# Mutating a minibinder against an archaeal DUF4258 domain-containing protein

Target, a DUF4258 domain-containing protein from Archaea: MIIVVIISEHAKEQLVKSGITENEVIEAIKNCEIIFEEIDPRFGTKKYSKLPLGTKSLIVVWFINKNNEEEVITAYWRRNRKWEK

Starting minibinder: GAIMFTFQELLEKMDDLIDEHGADELERALLRLMDMVARGDYTEDELREQMEIAQKVMIAFLEEKNQ

This is the structural model for those sequences.
Amino acid sequence: MIIVVIISEHAKEQLVKSGITENEVIEAIKNCEIIFEEIDPRFGTKKYSKLPLGTKSLIVVWFINKNNEEEVITAYWRRNRKWEK
Amino acid sequence: GAIMFTFQELLEKMDDLIDEHGADELERALLRLMDMVARGDYTEDELREQMEIAQKVMIAFLEEKNQ
Repeated sequence: MIIVVIISEHAKEQLVKSGITENEVIEAIKNCEIIFEEIDPRFGTKKYSKLPLGTKSLIVVWFINKNNEEEVITAYWRRNRKWEK
Repeated sequence: GAIMFTFQELLEKMDDLIDEHGADELERALLRLMDMVARGDYTEDELREQMEIAQKVMIAFLEEKNQ
């Protein structure tokens, strides 16, 4: 089974600017804990996944679209929490 | 508006408080602010508004800690 994560052209451009690869985004969505969800009038349930990557973590913000596909809204780097080891 | 911090100062201050206190509400406010910024499709007024919201959450947290 192939899992397809939808990333728009705009989102791809922002990922490049932030030094984030599409593979890192896919890994965060597929394999990592959702640390936070909230209801959003545009996206339904917005999901925040965290992928730890050494000294920093990748946060990926995504939702399930109208076609039941995982779709990326954005992603960004955060420094690790002090207790995350 | 009454923004007391630059964007970077606000980020750093909130990160320090989250690290020191484990404040989930501060972390959620920070994540929401970063969501908007990372998307890059905001006006200066929208950024100011979201920074004010995050700053108010931080100030309320600090006031509660001083109780």

All structures and binding changes described here are computational predictions, not experimental observations.

## 1. D19->F and E27->D

With D19->F in the binder's first helix and E27->D in its second, the modelled interface improves. F19 gives up the aspartate's salt bridges to target R79 and R81, but lies against both and K82, whose long aliphatic stems can accommodate a ring. E27 hardly reached the target, whereas the shorter D27 pairs with target R78 and R81. Binder E20 also gains a salt bridge to target K82. Either mutation could be responsible, and both enter the current lead.

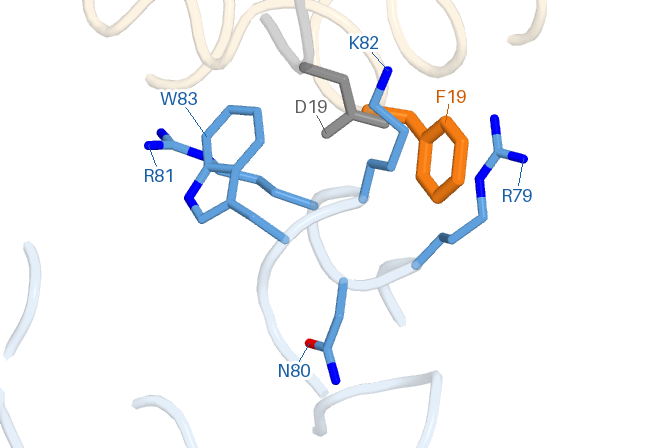
D19->F beside target R79, R81 and K82, with the old side chain gray, the new one orange and target residues blue. Throughout, dashed lines are the polar contacts of just the one model drawn; the text goes by what most predictions agree on, which may be fewer bonds.

## 2. L30->F and A38->R

Combining L30->F and A38->R in the second helix gives a mutant far inferior by the score. In the current lead, L30 rests on target R78, and A38 on target T74 and Y76. The mutant cannot be placed reliably, so its contacts are unknown. Both side chains grow and one adds positive charge, making crowding or repulsion plausible.

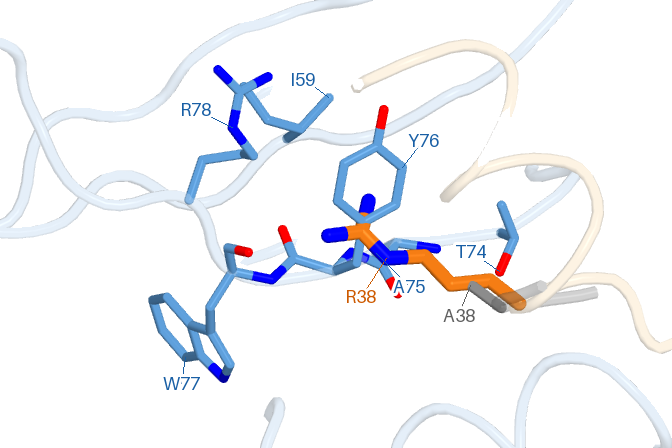
A38->R, overlaid on the earlier design's pose, near target T74, Y76 and R78.

## 3. D16->Q and D27->Y

The mutations D16->Q and D27->Y, one in each interface helix, are predicted to destabilize the complex severely. Q16 trades a salt bridge with target R79 for a hydrogen bond. Y27 leans on target I35 and R81 but forfeits the bridges to R78 and R81. Removing two acids beside this arginine cluster probably costs more than the ring recovers.

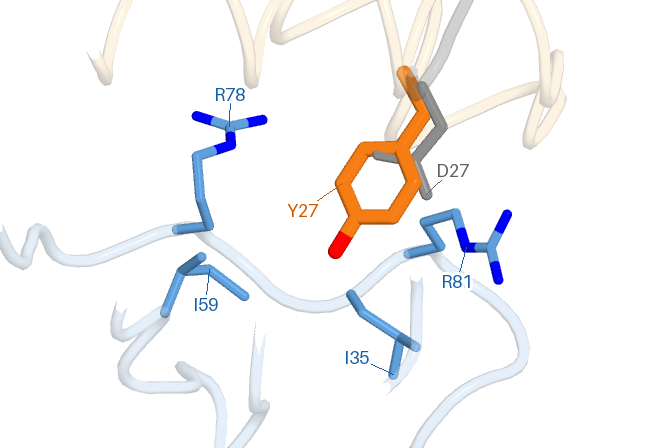
D27->Y with target I35, I59, R78 and R81.

## 4. F19->Y and D27->E

When F19->Y accompanies D27->E, the modelled interaction gets much weaker. Y19 keeps the phenylalanine's contacts with target R79, R81 and K82, while E27 bridges to R81 but no longer to R78. Binder L31 also slips off target I35 and F36. An added hydroxyl and a longer acid may shift how the helices sit, though these contacts hardly explain so large a loss.

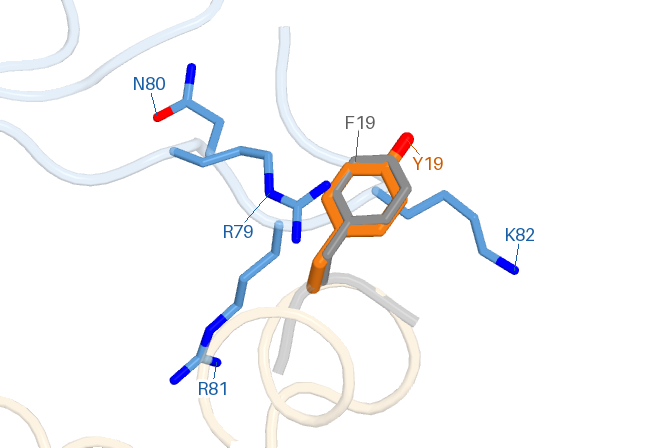
F19->Y with target R79, N80, R81 and K82.

## 5. D15->S and L31->M

This mutant carries D15->S in the first helix and L31->M in the second, and its modelled interface deteriorates sharply. S15 only grazes target R79, where the aspartate formed a salt bridge. L31 nestled among target I35, F36, Y48, I59 and Y76, with a backbone hydrogen bond to Y76; M31 retains just F36 and Y48. Flexible methionine may fill this hydrophobic patch less well than branched leucine, but the lost charge could matter too.

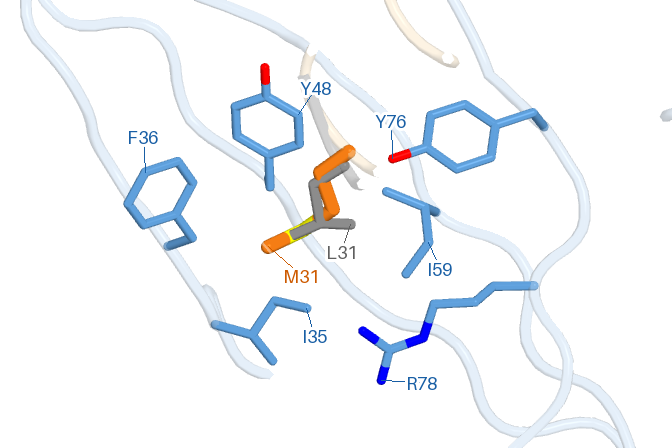
L31->M among target I35, F36, Y48, I59 and Y76.

## 6. D16->K and L31->M

Pairing D16->K with L31->M also proves far inferior by the score. K16 loses the salt bridge to target R79, a like charge, and finds no lasting partner. M31 keeps more contacts this time, but again fails to pack against target I59 and Y76. In both methionine mutants, binder L30 and M34 also leave target R78. The repetition points toward methionine, although each mutant removes an acid as well.

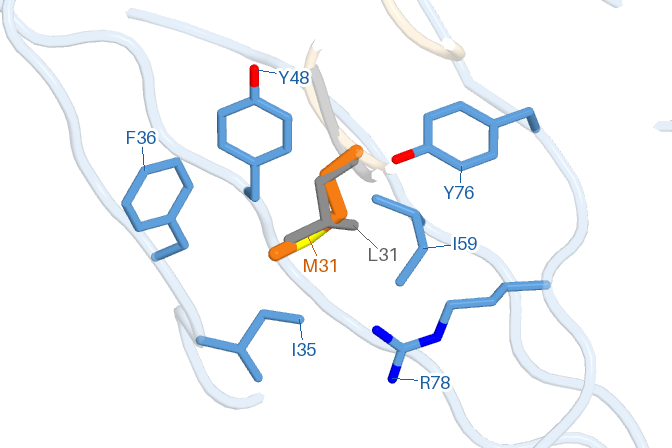
L31->M with target F36, Y48, I59, Y76 and R78.

## 7. E20->G and R39->Y

With E20->G late in the first helix and R39->Y late in the second, the modelled interaction weakens greatly. G20 loses the packing and salt bridge with target K82, and glycine tends to loosen helices. R39 lay on target I73 and T74, close to the like charges of R42 and K46. Y39 instead packs against target H10, F43 and I73 and hydrogen-bonds to R42. That looks favorable, so glycine may be the liability, but binder L31 also loses target I35 and F36, and neither mutation is isolated.

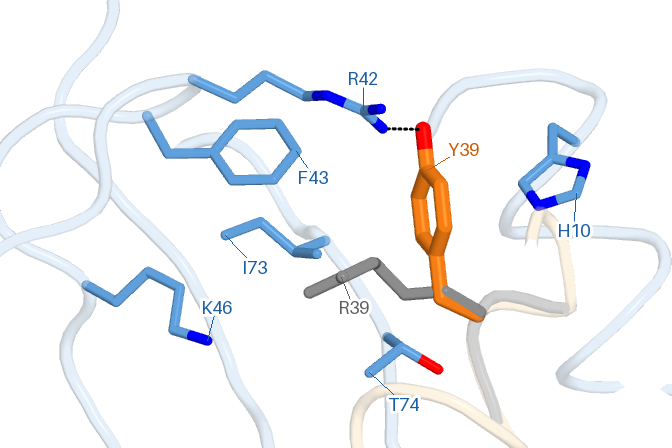
R39->Y among target H10, R42, F43, K46, I73 and T74.

## 8. F19->D and D27->Q

Introducing F19->D and D27->Q is predicted to destabilize the complex. D19 regains its salt bridges to target R79 and R81, but neutral Q27 loses those to R78 and R81 and scarcely meets the target. Binder E20 and D24 lose their bridges to target K82 and R81, respectively. An acid at 19 apparently cannot replace the combination of a ring there and an acid at 27.

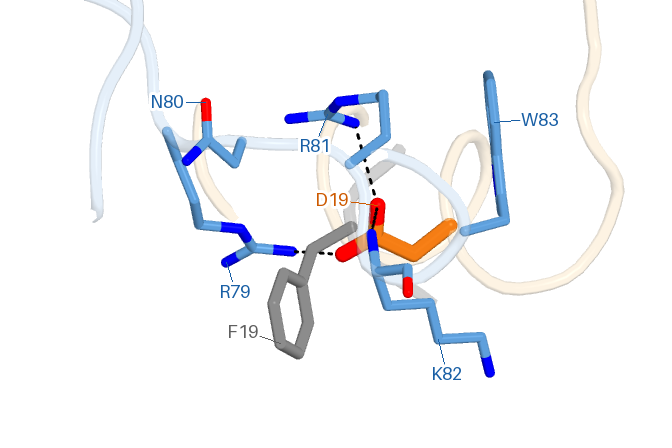
F19->D with target R79, R81, K82 and W83.

## 9. H21->F and L30->Y

After H21->F in the first helix and L30->Y in the second, the modelled interface deteriorates. Position 21 merely brushes target W83 with either side chain. Y30 rests on target R78 as leucine did, while binder M34 loses that arginine and L31 loses target I35. The larger rings add no packing partners, and Y30 may displace its neighbors.

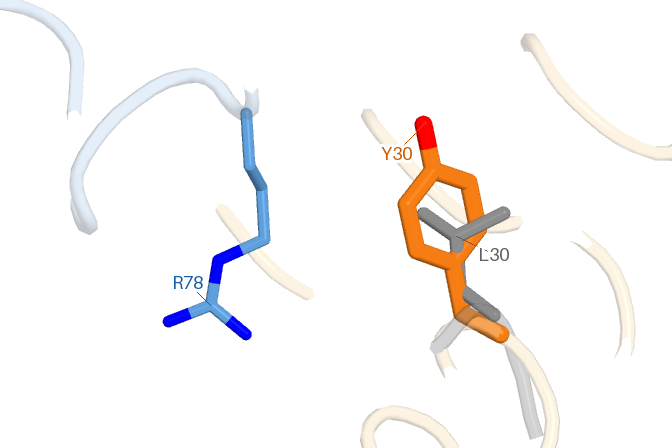
L30->Y beside target R78.

## 10. H21->N and M34->Q

The mutant bearing H21->N and M34->Q is superior by the score. N21 stays at the fringe, near target W83. In the second helix, Q34 preserves methionine's packing against target Y76 and R78 and adds a hydrogen bond to R78, although binder L31 loses target I35. Glutamine has similar reach to methionine, with an amide oxygen suited to arginine. This is the likelier explanation, but N21 may contribute. Both mutations join F19 and D27 in the current lead.

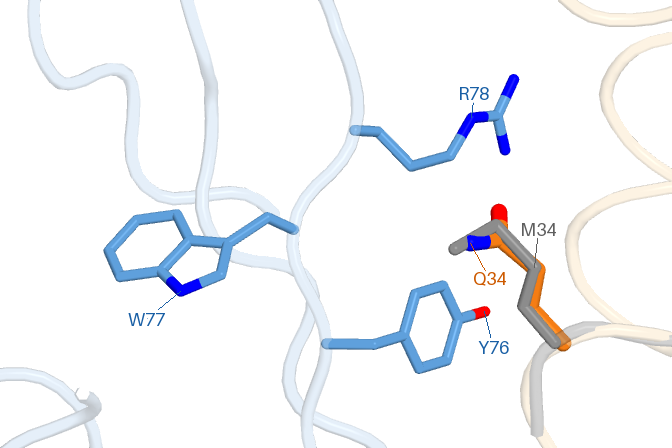
M34->Q with target Y76, W77 and R78.

## 11. D27->E and R28->H

Making D27->E and R28->H in the second helix leaves the modelled interaction essentially unchanged. H28 lies against target F36 just as arginine did. E27 holds target R81 but releases R78, which binder D15 picks up, perhaps in compensation. Glutamate thus seems tolerable here, casting suspicion on Y19 in mutant 4, although the background differs. The current lead stays.

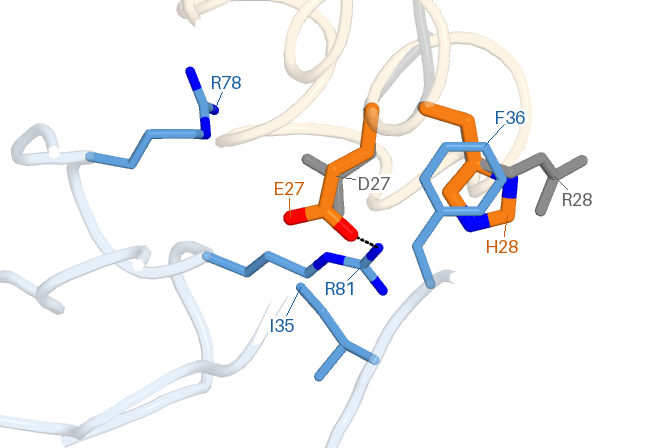
D27->E and R28->H with target I35, F36, R78 and R81.

## 12. D16->N and R28->H

With D16->N and R28->H, the mutant is about level by the score and is not adopted. H28 again packs on target F36, and N16 replaces the salt bridge to target R79 with a hydrogen bond. Charge at 16 therefore looks dispensable, which suggests that Y27 accounts for much of the loss in mutant 3.

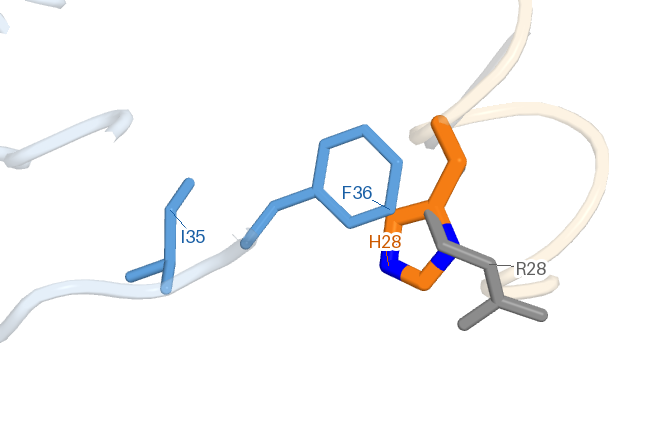
R28->H beside target I35 and F36.

## 13. F19->D and D27->E

Restoring two starting residues through F19->D and D27->E makes the modelled interaction weaker. D19 bridges to target R79 and R81 again, while E27 reaches only R78. Binder E20 loses target K82, as it did with D19 in mutant 8. Since E27 is tolerated in mutant 11, the phenylalanine probably matters more, perhaps partly by positioning its neighbor.

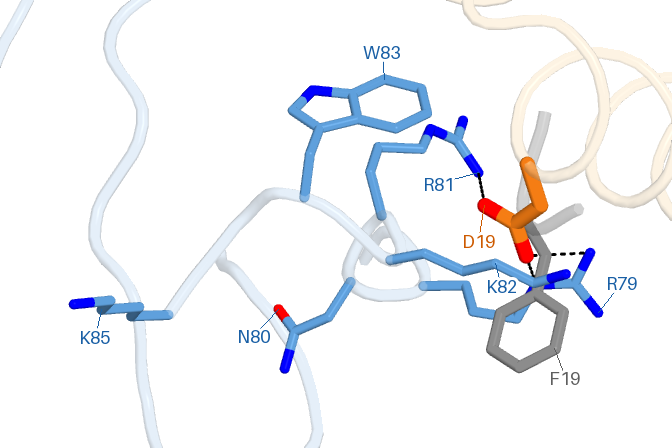
F19->D near target R79, R81, K82, W83 and K85.

## 14. R28->Q and A38->L

The second-helix pair R28->Q and A38->L is predicted to destabilize the complex. Q28 maintains the contact with target F36. L38 touches target Y76 but, unlike alanine, not T74, and binder Q34 stops packing against target R78. Together with mutant 2, this suggests that position 38 has little spare room, though neither mutant changes it alone.

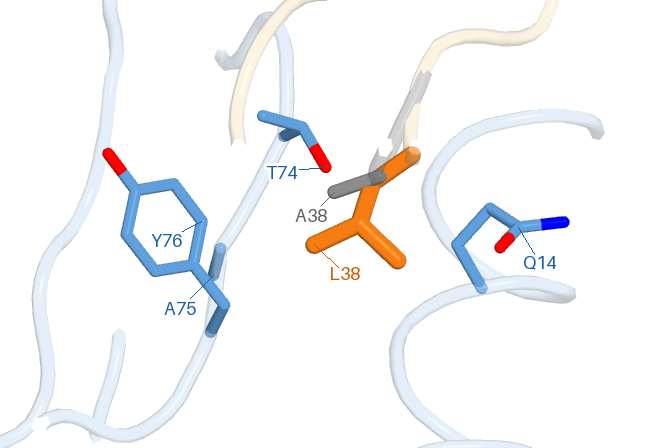
A38->L with target Q14, T74, A75 and Y76.

## 15. L31->Q and D41->E

When L31->Q is combined with D41->E, in the loop after the second helix, the modelled interface deteriorates drastically. No dependable binding pose emerges. In the current lead, L31 packs against target F36, Y48, I59 and Y76, and D41 pairs with target R42. Glutamate preserves that charge, so placing a polar amide in the hydrophobic patch is the more likely cause.

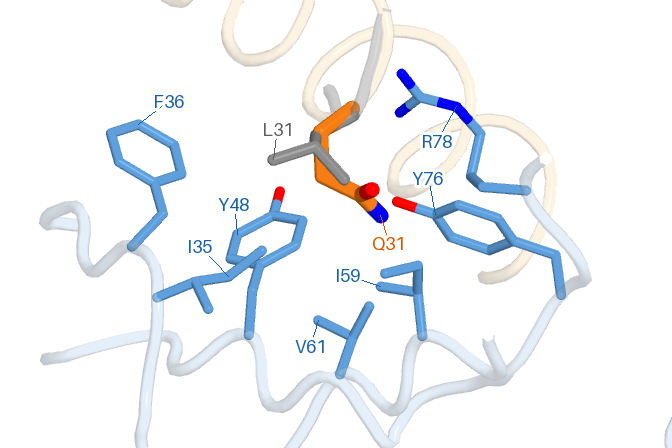
L31->Q, overlaid on the earlier design's pose, among target F36, Y48, I59 and Y76.

## 16. L31->V and R32->V

The adjacent mutations L31->V and R32->V yield a mutant far inferior by the score. Its placement is too uncertain to assign contacts. Valine may be too short to fill the patch that L31 occupies, and it cannot reproduce the salt bridge from R32 to target E38. Two beta-branched residues could also weaken the second helix.

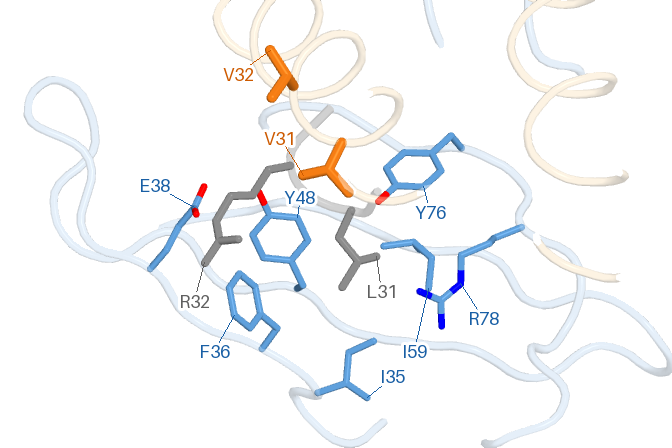
L31->V and R32->V with target F36, E38, Y48, I59 and Y76.

## What the predictions favor

The best design is mutant 10, which carries D19->F, H21->N, E27->D and M34->Q. It is superior to the start by the score, and its interface is predicted with confidence.

Final sequence: GAIMFTFQELLEKMDDLIFENGADELDRALLRLQDMVARGDYTEDELREQMEIAQKVMIAFLEEKNQ

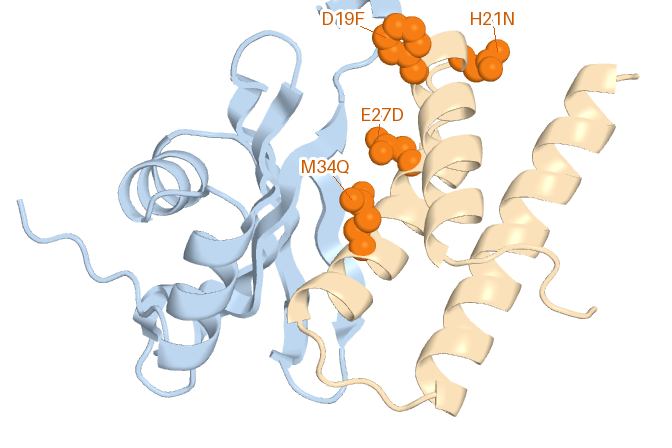
The final complex, with the target pale blue, the binder pale orange and side chains that differ from the start as orange spheres.

The predictions favor leucine at binder position 31, against target F36, Y48, I59 and Y76. Every mutant replacing it fares far worse, though each has a second mutation. Nearby, they favor leucine at 30, a small alanine at 38, and glutamine at 34, which both packs against and hydrogen-bonds to target R78.

Along the target's basic stretch of R78, R79, R81 and K82, the preferred arrangement is phenylalanine at binder position 19 surrounded by acids at 15, 20, 24 and 27. Elsewhere, binder R32, D35 and D41 complement target E38, K46 and R42, respectively. There appears to be some freedom for asparagine at 16, glutamate at 27 and histidine at 28, while 21 makes little contact.

The modelled results argue against bulkier residues at 30 and 38, tyrosine or aspartate at 19, and removing the charge at 27. Lysine at 16 and glycine at 20 are also suspect, although these preferences are all inferred from paired mutations.